# Reshaping a nanobody against a 2Fe-2S ferredoxin-type protein

The target was a 2Fe-2S ferredoxin-type domain-containing protein from Acidobacteriota, possibly represented here by a single domain. Its binding site spanned strands and neighbouring loops.

Target sequence: MIEIEICGETHQVPENNELLRCFQFLSMENISLGDFCWNGDCANCQVWLETENSEKPALSCRTKVAEKMKIVRMAEEIRI

Starting nanobody (VHH): EVQLVESGGGLVQAGGSLRLSCVASGITISRRLIAWYRQPPGNERDWVATIDNKGPEYADSVKGRFTVSRDNAKNTLYLQMNSLEPEDTATYYCWDAAYDIWGQGTLVTVSS

Backbone model:
């Protein structure tokens, strides 16, 4: 288990997973039934990650979770 | 084979305008998260603008000056850059989030 911050709130999630899988761990029904492609062909799993100087877009279905990762904004489709 | 090819870079005076193109092959750019980044000389790549099925987003440093758009028929992403400043000097890259693939870049030089 590792710690990440999602929109200002701290969560413990399984390590060695894509971020969308970690969202699924946090909210199984909403993520499993959500309108996600899980392969990057759409942007419904888009998040915004905090960097040193800014924020950057990422696809949570294609992004490996990291310790102390900060998600500052998420697509509406991601309901946790 | 997935490929992104940027073009349209060049030398331009401050206050000028330039339009960059990113032509994609091996993927269809509609609905995907595709972005523009730039790398100023001697610095890291910085996010500039992105577009997806919900519309465009911009870094604060370029809001109001740059416009990202796409032409799905040509499988091409555009970056319209207006009111250019010397600090906009960089190599501009197109990036596909799903495959983590970059183009080779196109150099933009803005002179004072």

Residues are numbered sequentially along each chain, not by an antibody scheme. Every structure and outcome here came from computation rather than experiment.

The target's strands offered nonpolar surface at Trp48, Pro57, Ala58 and Leu59, alongside Gln46 and Arg73. Its loops supplied Gly40 through Asn44, Arg62, Glu76 and Glu77.

In the starting model, binder Leu33, Trp47 and Ala97 covered the strands. Binder Arg32, Lys54 and Glu57 formed salt bridges with target Asp41, Glu77 and Arg73, respectively. This design was the first running best, and each mutant was built on the running best of its time.

## Arg32Leu/Leu33Arg/Glu57Leu

The mutant Arg32Leu/Leu33Arg/Glu57Leu underperformed the starting design by a wide margin in silico. It could not be placed reliably on the target, so its new contacts were unknown. The leucines removed the charges that had paired with target Asp41 and Arg73, while arginine put a charge where CDR1's Leu33 had rested against target Gln46, Pro57, Ala58 and Leu59. Any of these could have hurt.

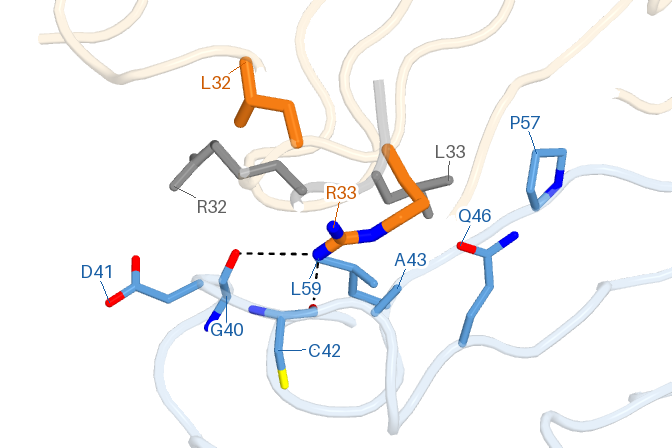
Leu33Arg and Arg32Leu near target Asp41, Gln46, Pro57 and Leu59, with old side chains gray, new ones orange and target residues blue. Throughout, dashed lines are the polar contacts of just the one model drawn; the description keeps to bonds found in a majority of the models.

## Ser30Lys/Leu33Gln/Thr50Trp

Ser30Lys/Leu33Gln/Thr50Trp also underperformed badly in silico, with no dependable binding geometry. Binder Ser30 had made no lasting contact, and Thr50 in CDR2 had only grazed target Gln46, Trp48 and Pro57. Polar glutamine may have suited the strands less than leucine, or tryptophan may have crowded them.

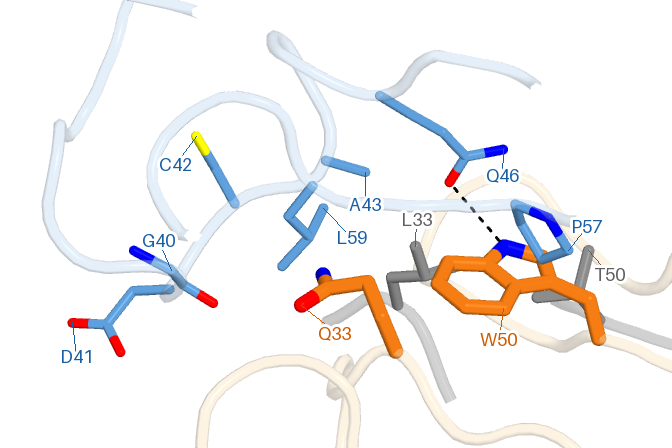
Leu33Gln and Thr50Trp beside target Gln46, Pro57 and Leu59.

## Ala97Leu

With Ala97Leu alone, the nanobody greatly underperformed the running best in silico. This CDR3 alanine had sat against target Leu59, whereas the mutant found no convincing pose. Leucine is also nonpolar, so the likely problem was a lack of room.

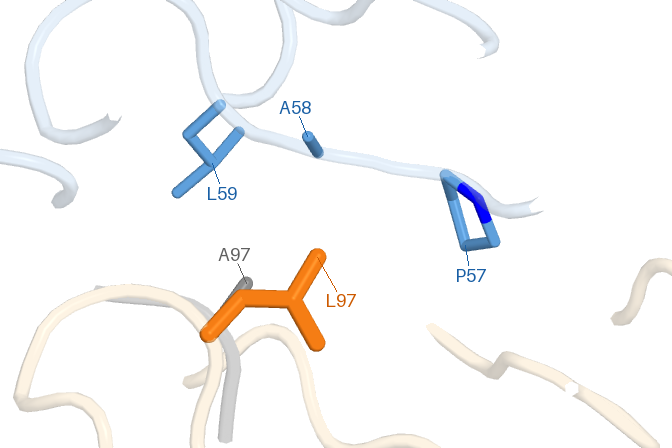
Ala97Leu beside target Pro57, Ala58 and Leu59.

## Arg31Ile

Arg31Ile underperformed in silico. The CDR1 arginine had only brushed target Asp41, Cys42 and Ala43, yet with isoleucine the placement became uncertain. Those light contacts did not explain the loss.

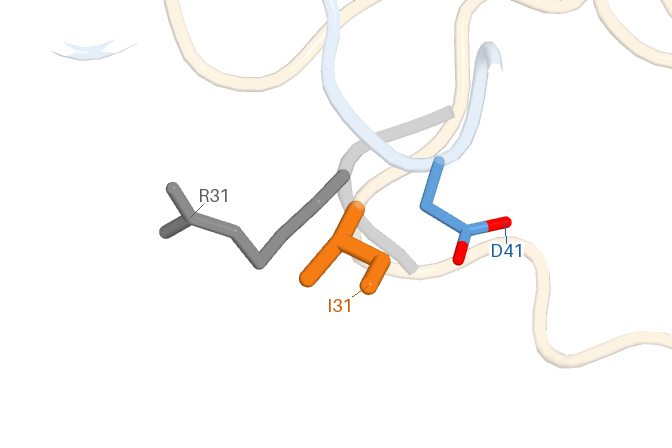
Arg31Ile near target Asp41.

## Arg31Thr/Leu33Pro/Ala97Ile

In silico, Arg31Thr/Leu33Pro/Ala97Ile underperformed severely. No trustworthy complex emerged. Proline restricts the backbone and may have distorted CDR1 while removing leucine's packing, and isoleucine may have crowded target Leu59. Neither effect could be separated from that of the threonine.

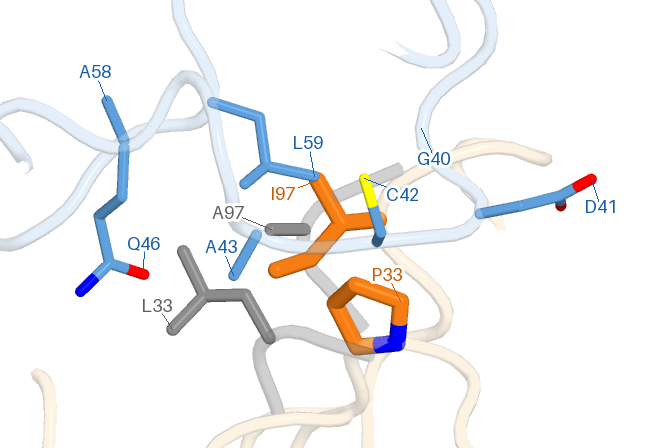
Leu33Pro and Ala97Ile with target Gln46, Ala58 and Leu59.

## Trp95Phe

The replacement Trp95Phe heavily underperformed the running best in silico. Trp95 in CDR3 had made only glancing contact with target Pro57, but the phenylalanine mutant lacked a reliable pose. That contact hardly accounted for the result; perhaps the larger ring supported the binder's own loop.

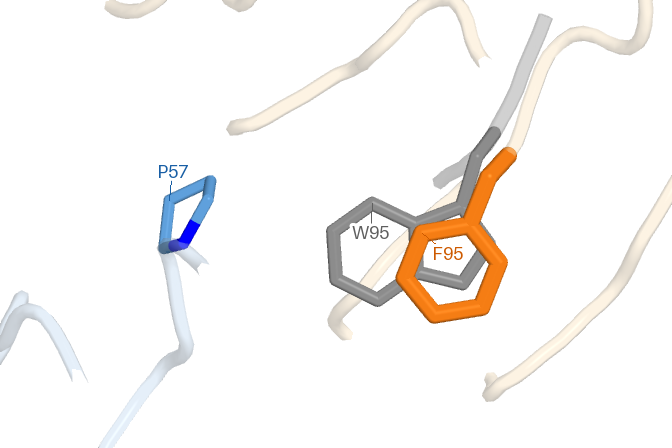
Trp95Phe beside target Pro57.

## Arg31Gln/Glu57Asp/Ala97Leu

Arg31Gln/Glu57Asp/Ala97Leu underperformed sharply in silico, leaving its interface unresolved. Binder Glu57 had lain against target Trp48 and paired with target Arg73, which a shorter aspartate might struggle to reach. However, Ala97Leu had already caused a large loss alone, so the aspartate could not be blamed.

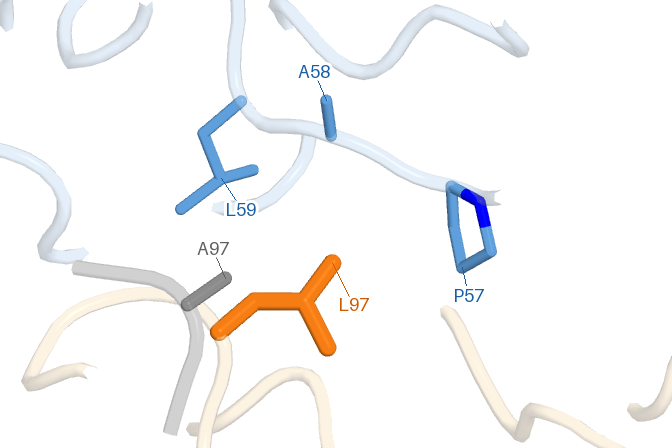
Ala97Leu with target Pro57, Ala58 and Leu59.

## Arg31Glu

Arg31Glu performed about level with the running best in silico and was not kept. Glutamate skimmed target Asp41, Cys42 and Ala43 just as arginine had. Charge apparently mattered little here, even near an acidic target residue.

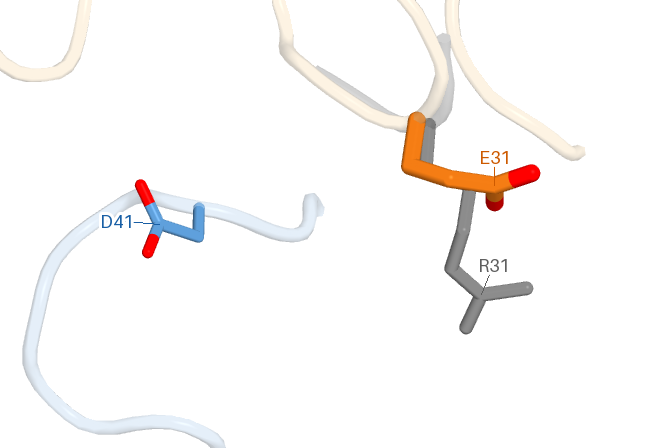
Arg31Glu near target Asp41.

## Trp95Ile

The Trp95Ile mutant underperformed by a long way in silico. The light touch on target Pro57 gave way to an uncertain pose. With both isoleucine and phenylalanine faring poorly, tryptophan's size or shape seemed to matter beyond its hydrophobicity.

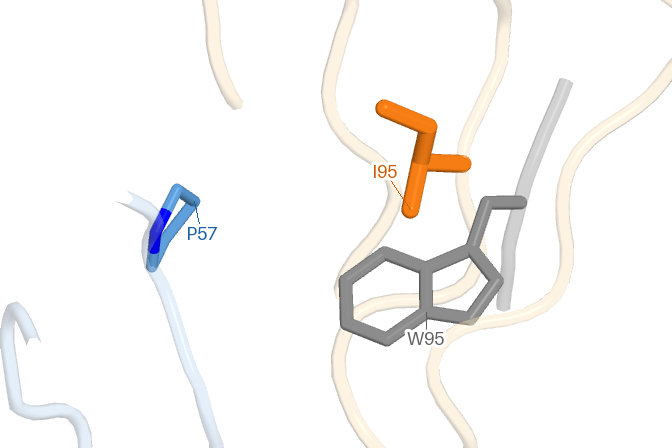
Trp95Ile beside target Pro57.

## Asp52Asn

Asp52Asn outperformed the starting design in silico and became the running best. This CDR2 residue still leaned on target Ala43, and now also hydrogen-bonded to target Gln46. Asparagine is close to aspartate in size but is neutral and can donate a hydrogen bond, which plausibly suited the glutamine's amide.

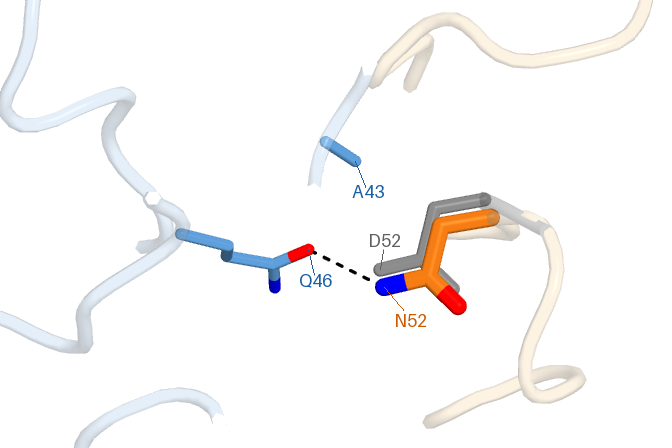
Asp52Asn with target Ala43 and Gln46.

## Arg31Phe/Asn53Tyr/Ala98Ile

Against that new running best, Arg31Phe/Asn53Tyr/Ala98Ile greatly underperformed in silico. In the parent model, binder Arg31 had rested on target Cys42 and shared a backbone hydrogen bond with target Ala43; phenylalanine merely grazed target Asp41. Tyr53 turned faint contacts into packing on target Ala43 and a hydrogen bond to target Asn44, while Ile98 kept alanine's contacts with target Gly40 and Arg62.

Elsewhere, binder Trp47 gained contact with target Glu55 and Lys56, but binder Arg32 lost its salt bridge to target Asp41, and binder Leu33 left target Ala58. The added contacts evidently did not compensate.

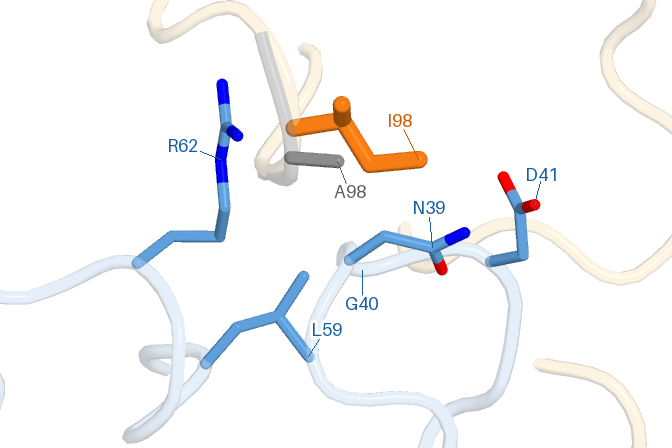
Ala98Ile among target Gly40, Asp41, Leu59 and Arg62.

## Ala98Gly

Ala98Gly outperformed the running best in silico and was carried forward with Asp52Asn. This CDR3 position gave up its packing against target Gly40 but kept its backbone hydrogen bond to target Arg62, and binder Lys54 gained a salt bridge with target Glu76. Losing the methyl group may have given the loop room or flexibility to settle.

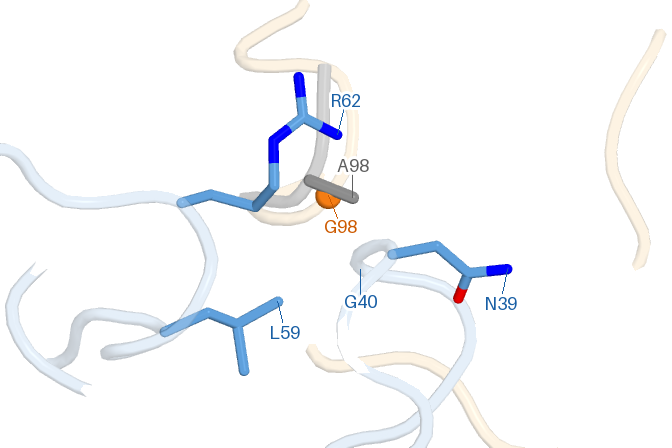
Ala98Gly near target Asn39, Gly40, Leu59 and Arg62.

## Arg31Pro/Asn52Ser/Gly98Asp

In silico, Arg31Pro/Asn52Ser/Gly98Asp underperformed drastically. Proline remained as peripheral as arginine, and the shorter serine lost the hydrogen bond to target Gln46. Aspartate formed a salt bridge with target Arg62 but approached the negative charge of target Asp41. Binder Arg32, Leu33 and Lys54 also lost contacts, leaving several possible causes.

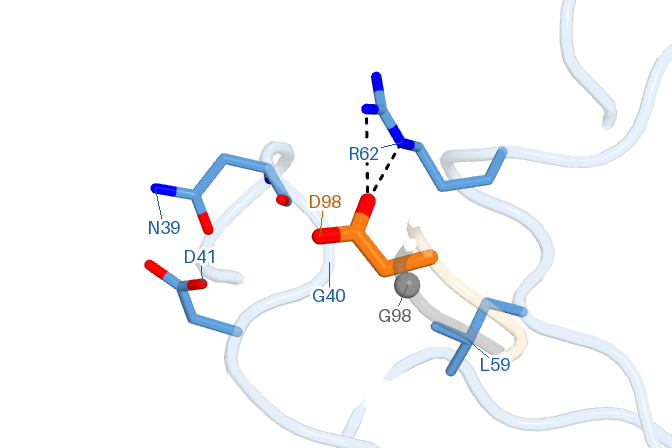
Gly98Asp with target Gly40, Asp41 and Arg62.

## Arg31Asn

Arg31Asn roughly matched the running best in silico, so it was not adopted. Like arginine, asparagine only brushed target Asp41, Cys42 and Ala43. Binder Arg32 gained a hydrogen bond to the backbone of target Gly40, without evident benefit.

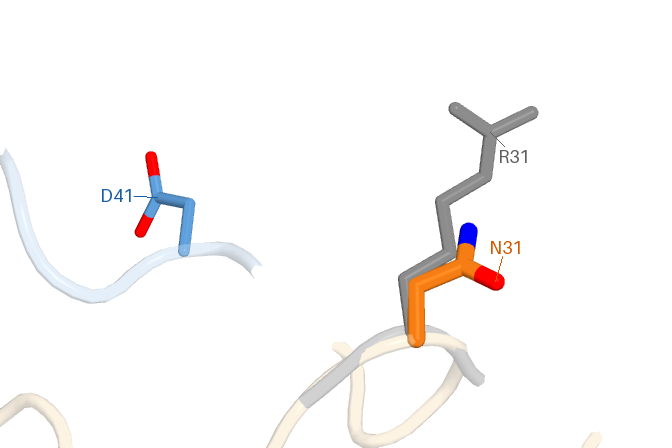
Arg31Asn near target Asp41.

## Gly98His

The Gly98His mutant underperformed by a large margin in silico. Histidine retained the backbone bond to target Arg62 and added hydrogen bonds to target Asp41 and the backbone of target Asn39 and Gly40. But binder Arg32 stopped packing against target Asp41, binder Lys54 lost target Glu76, and binder Glu44 came near the like-charged target Glu52. Accommodating the ring may have disturbed the wider interface.

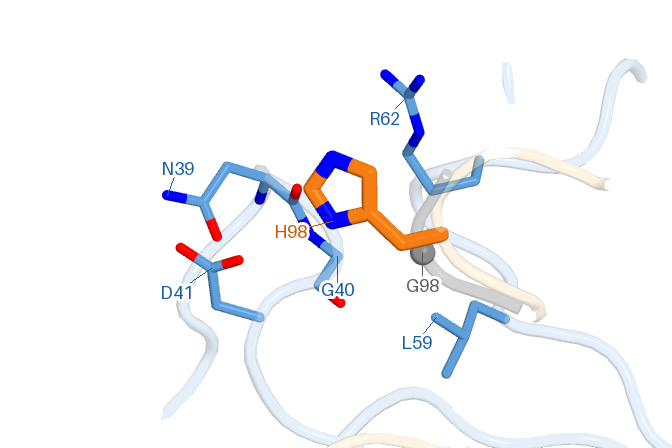
Gly98His among target Asn39, Gly40, Asp41 and Arg62.

## Arg31His

Arg31His made little difference in silico, and the running best stood. Histidine kept arginine's faint contacts with target Asp41, Cys42 and Ala43. The salt bridge from binder Lys54 to target Glu76 disappeared, suggesting that this bridge alone was not decisive.

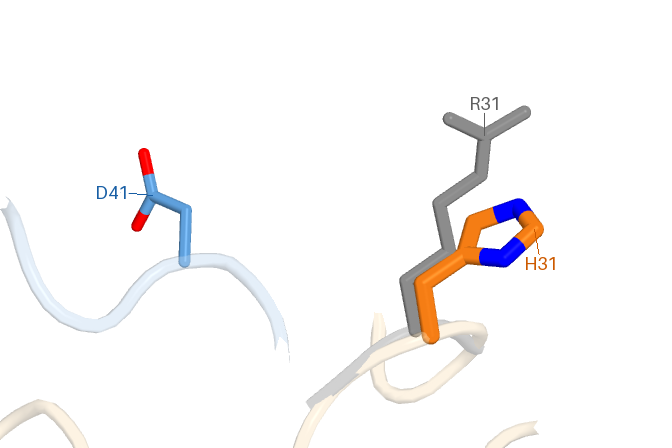
Arg31His near target Asp41.

## Leu33Tyr

Leu33Tyr strongly underperformed in silico. Leucine had contacted target Gln46, Ala58 and Leu59. Tyrosine traded target Ala58 for Ala43, hydrogen-bonded to target Gln46 and made a backbone-to-backbone bond with target Asp41.

The nanobody shifted, bringing its Asn53 against target Cys42 through Asn44. Meanwhile, binder Asn52 lost its bond to target Gln46, binder Arg32 its packing on target Asp41, and binder Lys54 its bridge to target Glu76. The larger ring probably forced a less favorable fit.

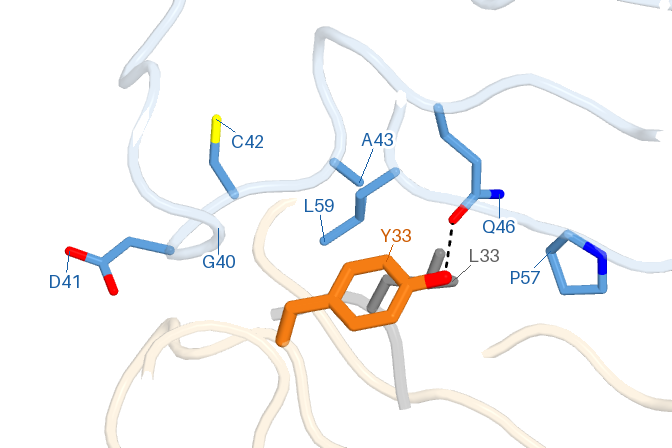
Leu33Tyr with target Asp41, Ala43, Gln46 and Leu59.

## Gly98Asp

On its own, Gly98Asp severely underperformed in silico. Aspartate added contact with target Gly40 and a salt bridge to target Arg62, but again sat near target Asp41. Binder Arg32 no longer packed against that residue, and binder Lys54 lost target Glu76. Repulsion may have contributed, though the histidine result pointed to bulk as a shared problem.

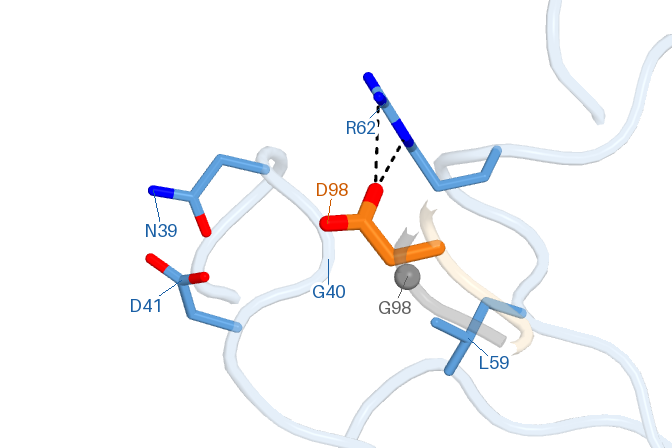
Gly98Asp near target Gly40, Asp41 and Arg62.

## Arg31Asn/Ile34Val/Thr50Val

Arg31Asn/Ile34Val/Thr50Val outperformed the running best in silico, and all three replacements were kept. Where threonine had grazed target Gln46 and Pro57, binder Val50 nestled against target Trp48 and Pro57. Binder Asn31 made a backbone-to-backbone bond with target Ala43, while position 34 in CDR1 still had no steady target contact. Binder Arg32 gained a bond to the backbone of target Gly40, and binder Leu33 lost target Ala58.

Valine has a methyl in place of threonine's hydroxyl, plausibly suiting those target rings. Since Arg31Asn alone had been neutral, the gain probably needed one or both valines, but neither was tested separately.

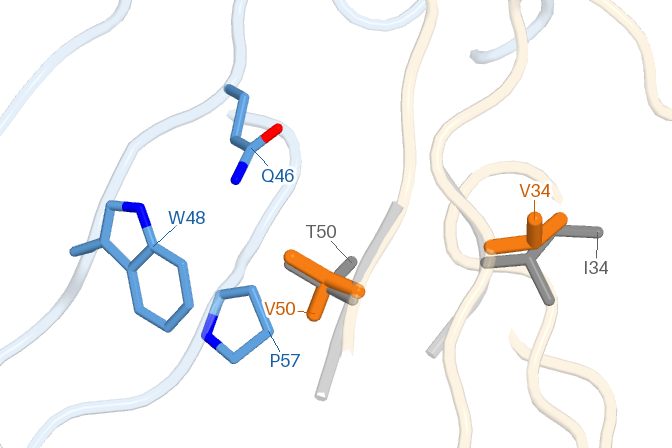
Thr50Val and Ile34Val with target Gln46, Trp48 and Pro57.

## The final design: Arg31Asn/Ile34Val/Thr50Val/Asp52Asn/Ala98Gly

The overall best carried these five replacements. It far outperformed the starting nanobody in silico, and its interface was predicted with confidence.

Final sequence: EVQLVESGGGLVQAGGSLRLSCVASGITISNRLVAWYRQPPGNERDWVAVINNKGPEYADSVKGRFTVSRDNAKNTLYLQMNSLEPEDTATYYCWDAGYDIWGQGTLVTVSS

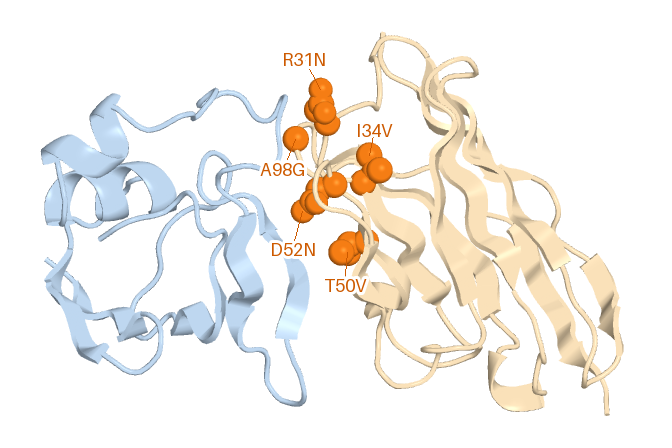
The whole final complex, with the target pale blue, the binder pale orange and side chains that differ from the start as orange spheres.

## What this target wanted from a binder

Over the target's strands, the predictions favored closely fitted nonpolar side chains. Binder Leu33 and the small Ala97 met target Leu59, framework Trp47 and CDR2's Val50 met target Trp48 and Pro57, and binder Trp95 met target Pro57.

Around that patch, they favored a neutral amide at binder position 52 for target Gln46, and glycine at 98, whose backbone engaged target Arg62. The best model also retained complementary charges: binder Arg32 for target Asp41, binder Lys54 for target Glu76 and Glu77, and binder Glu57 for target Arg73. Binder position 31 tolerated several polar side chains, though isoleucine was disfavored.

The predictions argued against adding bulk at binder positions 97 and 98, shrinking Trp95, or putting tyrosine at 33. They favored modest changes that preserved the overall fit over larger side chains that gained local contacts while others were lost.